# Side-chain substitutions in a minibinder for a DUF2442 protein

The starting design was a 94-residue minibinder of strands and helices that had no well-defined position on its target, a DUF2442 domain-containing protein from Hyphomicrobiales. All structures and binding effects here are model predictions, and experiments might show something different.

Target sequence: MTEGLRIASADVVRHGVLQVRWADGTSGLVDLKGIIARGGVFAFLSRETAFAKVSVSADGRGVQWTDPDGDIISIASDALAARLNVVTDLAA

Starting binder: REKILLAFNPFGPSLAELRERLREEIKEAIGEFISERVVEYLEEEGIDVEGDVDGDYAWFLLDVPESEAEETEDRTKEFAEELAAEIEEYLASN

Every substitution was made in the binder, and each mutant was compared with the template, the best design up to that point.

## The first strand and its neighbours

The mutant E2R + D54E strengthened the modelled interaction and became the template. The binder now settled into a defined position. Its Arg2, in the first strand, hydrogen-bonded to target Gln64 and lay against target Ile72, while Glu54, in the second strand, formed salt bridges with target Arg38 and Arg83. Glutamate reaches farther than aspartate, which may have suited those arginines, but neither substitution was tested alone.

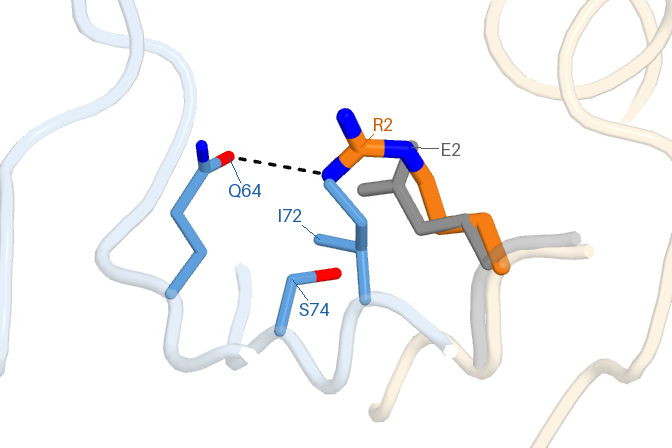
E2R is shown with target Gln64, Ile72 and Ser74, with the old side chain gray, the new one orange and target residues blue. The close-ups each come from a single predicted structure, whose polar contacts are dashed; the discussion ignores those that don't recur across predictions.

L5R weakened the modelled interaction greatly and was discarded. Binder Leu5 had nestled among target Ile35, Phe42 and Ile75, its backbone hydrogen-bonded to target Ser74 and Ala76. With arginine there, the binder could no longer be placed reliably, probably because a long, charged side chain fitted poorly into this hydrophobic patch.

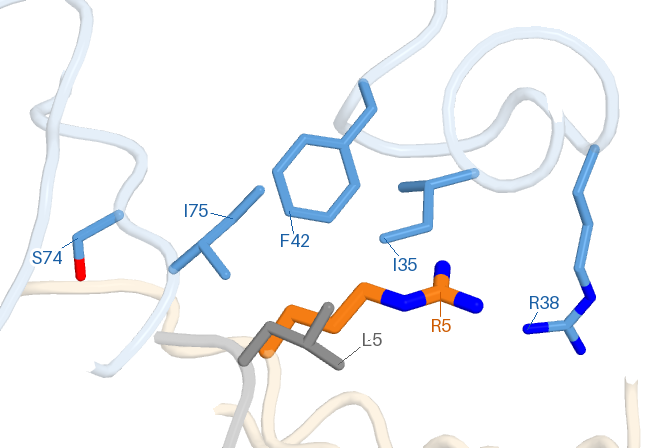
L5R is shown with target Ile35, Arg38, Phe42, Ser74 and Ile75.

E70A + K77Y, both in the third helix, was expected to help and was carried forward. Binder Glu70 had paired with target Arg61 but also lay near the like-charged target Asp59. Ala70 kept a contact with that arginine without the repulsion. Binder Lys77 had formed a salt bridge with target Asp78, against which Tyr77 now packed. Relief of repulsion or new packing may have outweighed the lost ion pairs.

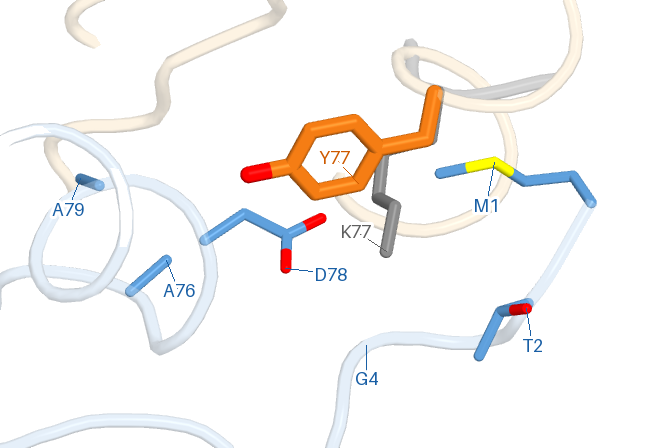
K77Y is shown with target Met1, Thr2, Gly4, Ala76, Asp78 and Ala79.

With K3R + E73W, predicted binding fell sharply, and the template stood. Binder Lys3 had rested on target Val41 and Ile73, paired with target Asp71, and made backbone hydrogen bonds to target Ile72 and Ser74. Binder Glu73 had only grazed target Arg61. Arginine preserved the charge at position 3, so its broader tip or the bulky tryptophan may have interfered, but the mutant had no dependable placement to inspect.

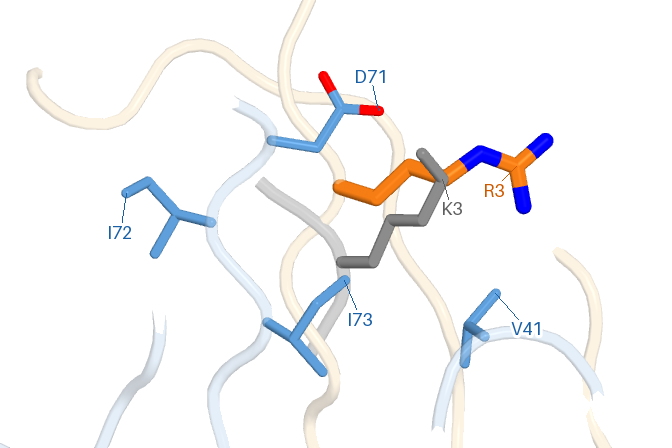
K3R is shown with target Val41, Asp71, Ile72 and Ile73.

L5Y + A7L + Y57P + L61M was expected to hurt badly and was set aside. Besides the Leu5 contacts, the template had binder Ala7 against target Ala79 and, in the third strand, Tyr57 against target Ala82 and Leu61 against target Val41. The mutant lost its defined position. Tyrosine could have crowded the hydrophobic patch, and proline, which lacks a backbone NH, could have disrupted the sheet.

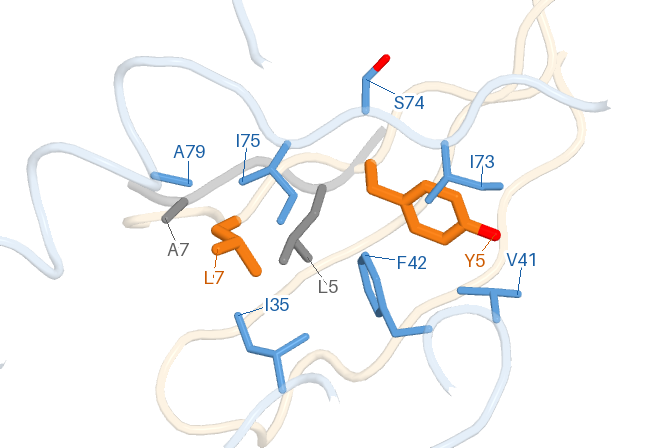
L5Y and A7L are shown with target Ile35, Val41, Phe42, Ile73, Ser74, Ile75 and Ala79.

## The periphery and the face of the sheet

D48E + E88A made the modelled interaction stronger and supplied the next template. Neither binder position, 48 in a loop or 88 in the third helix, touched the target consistently before or after. Alanine favors helices, but the contacts offered no explanation for the gain.

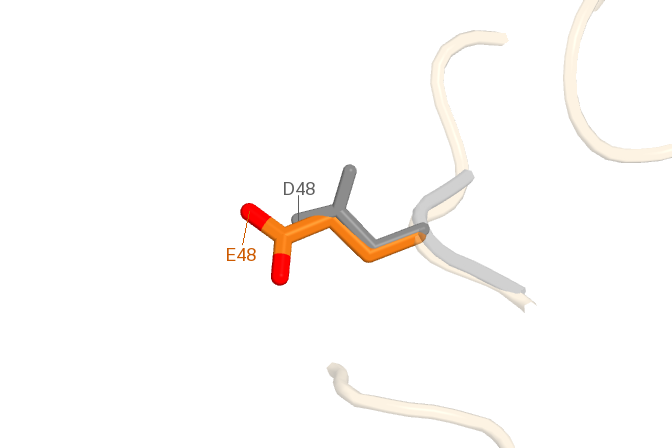
D48E is shown with no target residue near enough to be drawn.

G12R + D52E weakened predicted binding and was not kept. Binder position 12, in a loop, made no lasting target contact as either residue. In the second strand, Glu52 retained the salt bridge that Asp52 had made to target Arg38. The contacts therefore did not account for the loss.

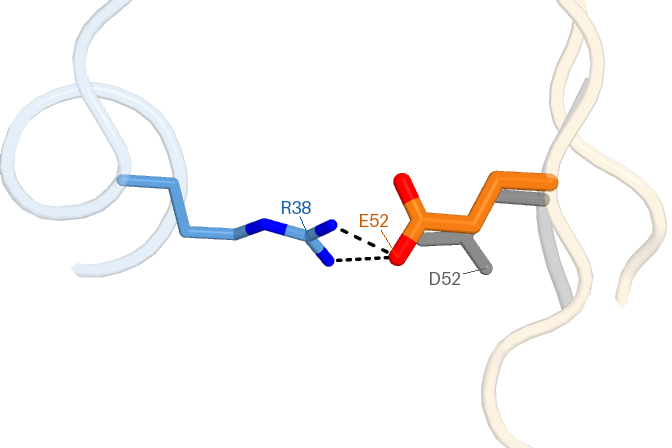
D52E is shown with target Arg38.

For R2L + L5I + A70E + Y77R, the modelled interaction became much weaker, leaving the template unchanged. No reliable arrangement of the chains remained. Leucine could not reproduce the hydrogen bond from binder Arg2 to target Gln64, and isoleucine changed the shape offered to the hydrophobic patch. Binder Glu70 brought back the acid that had lain near target Asp59, while Arg77 replaced a tyrosine then only brushing target Ala76 and Asp78. Responsibility could not be divided among them.

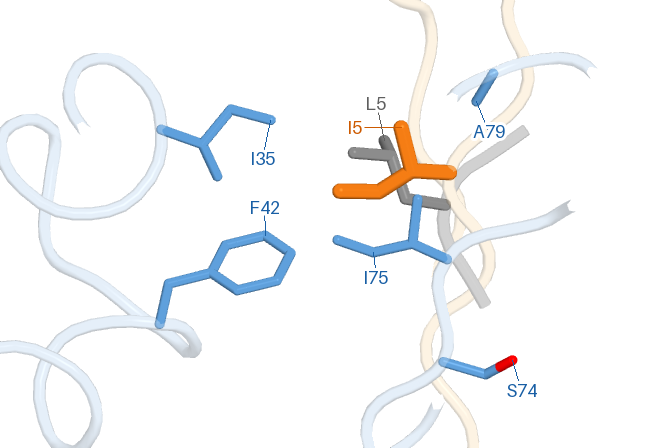
L5I is shown with target Ile35, Phe42, Ser74, Ile75 and Ala79.

D52W + E54W + Y57L + W59T was also expected to hurt severely and was dropped. Binder Asp52 had paired with target Arg38, and Glu54 with target Arg38 and Arg83. Binder Tyr57 had touched target Ala82, and Trp59 had covered target Ala79, Ala82 and Arg83. Losing the acids and the third strand's aromatic surface together plausibly explained why the mutant found no settled position.

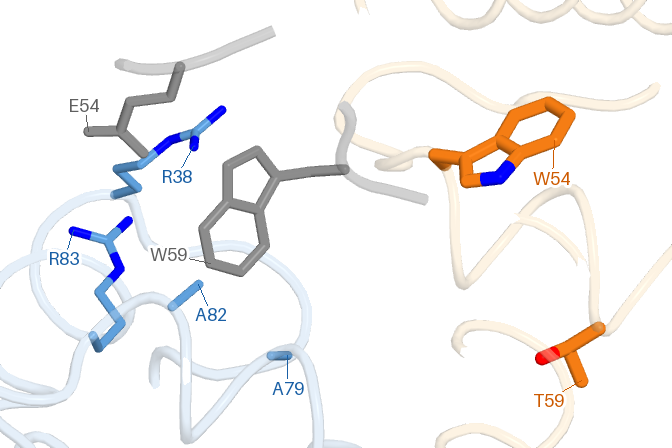
W59T and E54W are shown with target Arg38, Ala79, Ala82 and Arg83, with the mutant laid onto the earlier design's pose.

V49A + P65E + F79Y + S93N improved predicted binding, and this mutant became the template. The substitutions lay in the binder's second strand, a loop and the third helix, and none of the old or new residues kept a steady contact with the target. Any benefit was presumably indirect, perhaps through the binder's own fold.

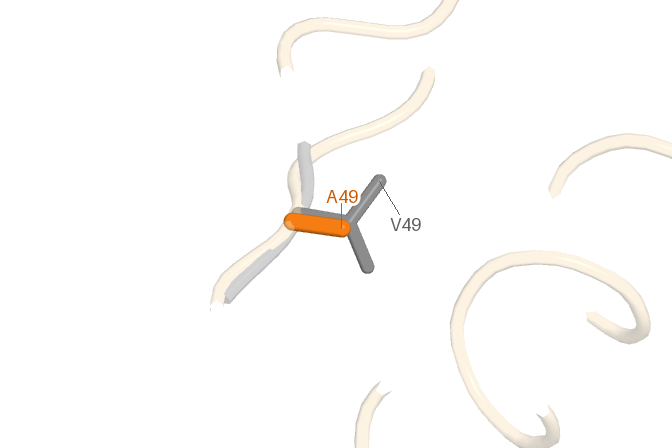
V49A is shown with no target residue near enough to be drawn.

## The strand pairing and its surroundings

L5E + A7L + A70F + D74E produced a far weaker modelled interaction and was rejected. Binder Glu5 kept the backbone hydrogen bonds and some packing, but gave up target Ile35 and formed salt bridges with target Arg38 and Arg83. Binder Leu7 reached target Ala82 as well as Ala79, Phe70 stayed against target Arg61, and Glu74 lost the salt bridge that Asp74 had made to that arginine.

Neighbouring contacts also shifted. Binder Trp59 left target Ala79 and Ala82 and gained target Arg38, binder Leu61 gained target Phe42, and binder Asp52 lost its salt bridge. The new ion pairs apparently did not compensate for the disturbed interface.

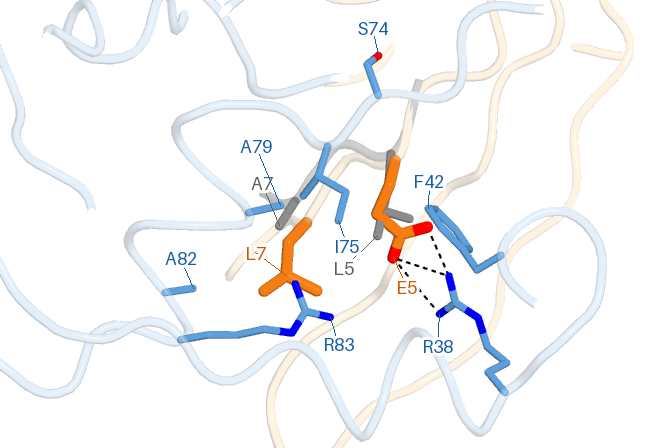
L5E and A7L are shown with target Arg38, Phe42, Ser74, Ile75, Ala79, Ala82 and Arg83.

K3L + L6I + A70L + Y77S was expected to hurt greatly, so the template was retained. Binder Leu3 preserved the packing and backbone bonds of Lys3 but could not pair with target Asp71, and Ser77 lost the tyrosine's contact with target Asp78. Binder Ile6 packed against target Ala76, which Leu6 had only skimmed, and Leu70 remained on target Arg61. The lost contacts were likely, though unproven, causes.

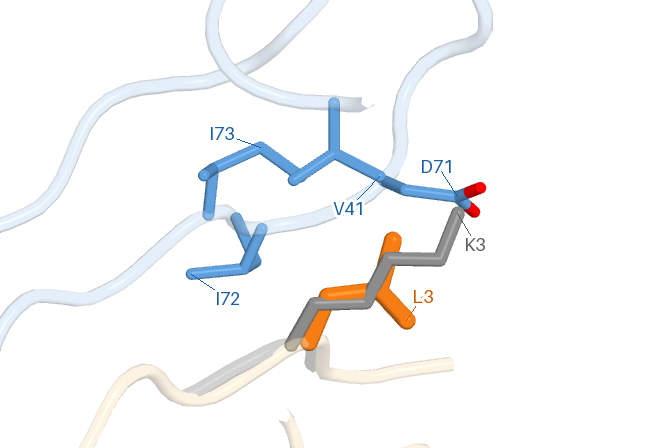
K3L is shown with target Val41, Asp71, Ile72 and Ile73.

G12R alone made the modelled interaction much weaker and was discarded. Binder Gly12 had made no steady target contact, and arginine added only a glancing one with target Met1, too little to explain the result. Glycine permits backbone angles that other residues resist, and the loop may have needed that freedom.

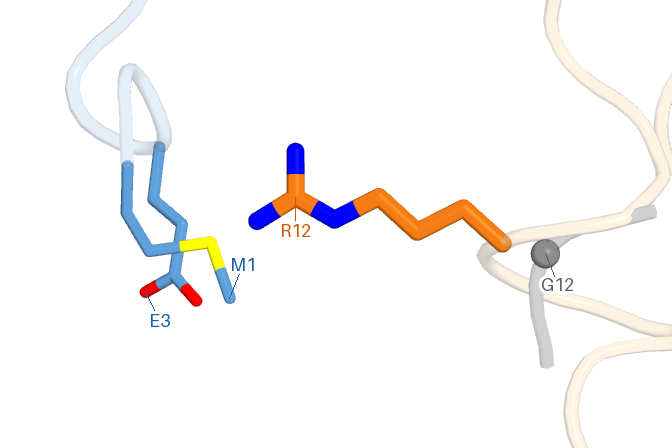
G12R is shown with target Met1 and Glu3.

With W59F, predicted binding declined and the template was kept. Binder Phe59 still lay on target Ala79 and Ala82 but no longer reached target Arg83, and binder Leu5 lost contact with target Ile35. The larger tryptophan ring seemed both to cover more of the target helix and to support the nearby packing.

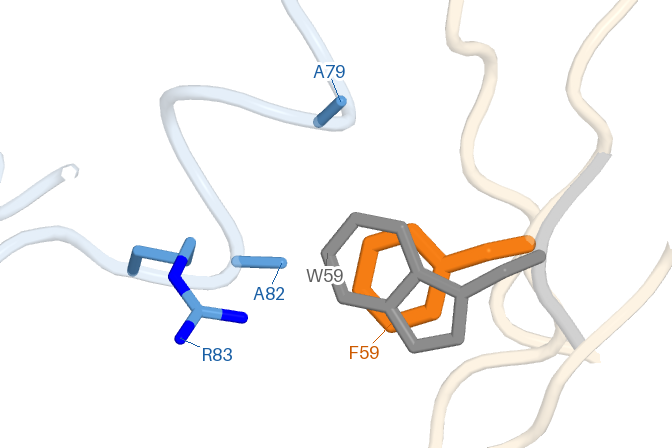
W59F is shown with target Ala79, Ala82 and Arg83.

R1Q + E66A was expected to hurt and went no further. Binder Gln1 kept the backbone hydrogen bond of Arg1 to target Ile72, while Ala66 lost the faint touch of Glu66 on that residue. The salt bridge from binder Asp52 to target Arg38 also disappeared, but these changes did not establish a cause.

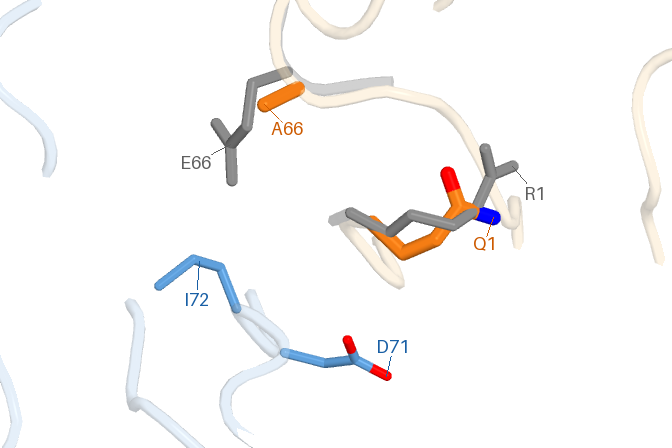
R1Q and E66A are shown with target Asp71 and Ile72.

R1T + L5S + D52H + Y57T caused a large drop in predicted binding and was abandoned. The binder's position became uncertain, and with it the Arg1 backbone bond, the Asp52 salt bridge and the packing of Leu5 and Tyr57. Small, polar serine was probably a poor match for the hydrophobic patch, although its effect was not isolated.

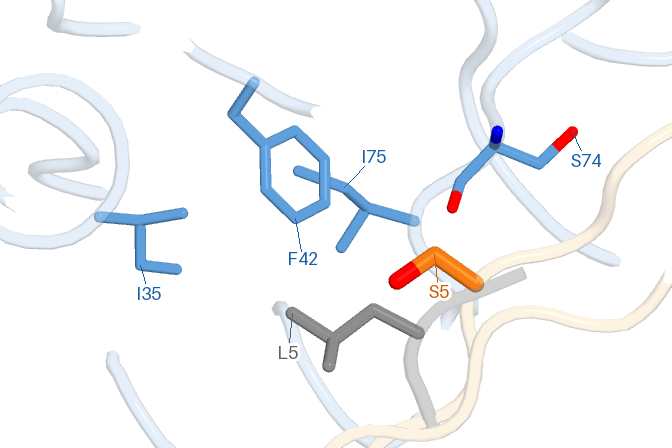
L5S is shown with target Ile35, Phe42, Ser74 and Ile75.

## The second strand beside target Arg38

D52V strengthened the modelled interaction and was adopted as the template. Binder Asp52 had formed a salt bridge with target Arg38, whereas valine made no lasting target contact, so the contacts did not explain the gain. Valine favors strands much more than aspartate does, and a steadier sheet may have been worth more than this ion pair.

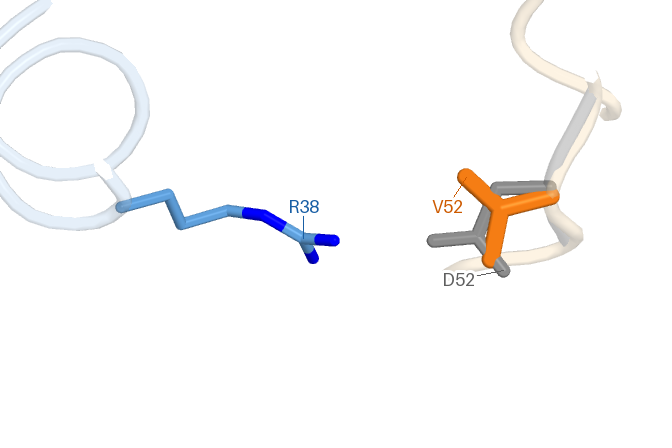
D52V is shown with target Arg38.

G12R + V52E was expected to hurt substantially and was not adopted. Binder Glu52 restored the salt bridge to target Arg38, while position 12 still made no steady contact. Because G12R had been damaging alone, it may have accounted for much of the loss, leaving the effect of glutamate unresolved.

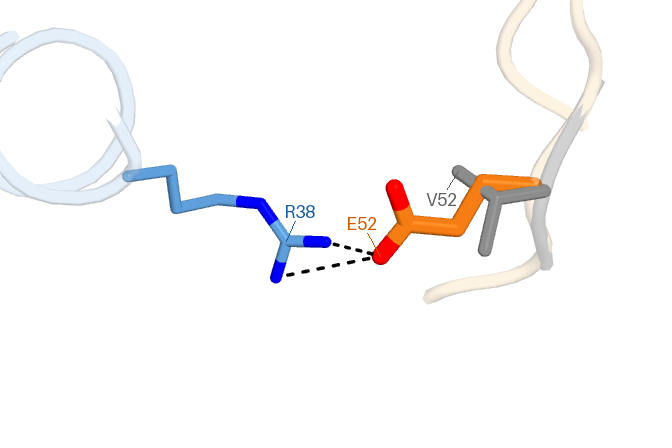
V52E is shown with target Arg38.

## The assembled interface

The best design was the D52V template, which also carried E2R + D48E + V49A + D54E + P65E + E70A + K77Y + F79Y + E88A + S93N. Its predicted binding was far better than that of the starting design, and its interface was modelled with confidence.

Final binder: RRKILLAFNPFGPSLAELRERLREEIKEAIGEFISERVVEYLEEEGIEAEGVVEGDYAWFLLDVEESEAAETEDRTYEYAEELAAEIAEYLANN

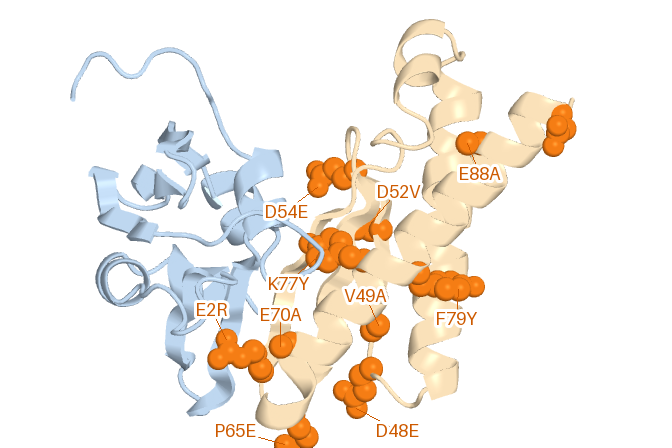
The final complex is shown with the target pale blue, the binder pale orange and side chains that differ from the start as orange spheres.

The predictions favored a binder strand paired through its backbone with target Ile72, Ser74 and Ala76. Along it, binder Arg2 supplied a hydrogen bond to target Gln64, and Lys3 combined packing with a positive charge for target Asp71. Binder position 5 favored leucine against target Ile35, Phe42 and Ile75. Every mutant that replaced it fared far worse, although only arginine was tested alone.

The target's helical surface around Ala79 and Ala82 was met by small binder Ala7 and aromatic Tyr57 and Trp59, with tryptophan preferred to phenylalanine, while binder Leu61 covered target Val41. Acidic side chains faced the target's arginines: binder Glu54 at Arg38, and Glu73 and Asp74 at Arg61. The best design also used uncharged residues at binder Ala70 and Tyr77, which packed against target Arg61 and Asp78.

The predictions argued against arginine at binder positions 5 and 12, against shrinking Trp59, and against valuing a salt bridge for its own sake: at position 52, a valine with no steady target contact was favored over an aspartate that made one.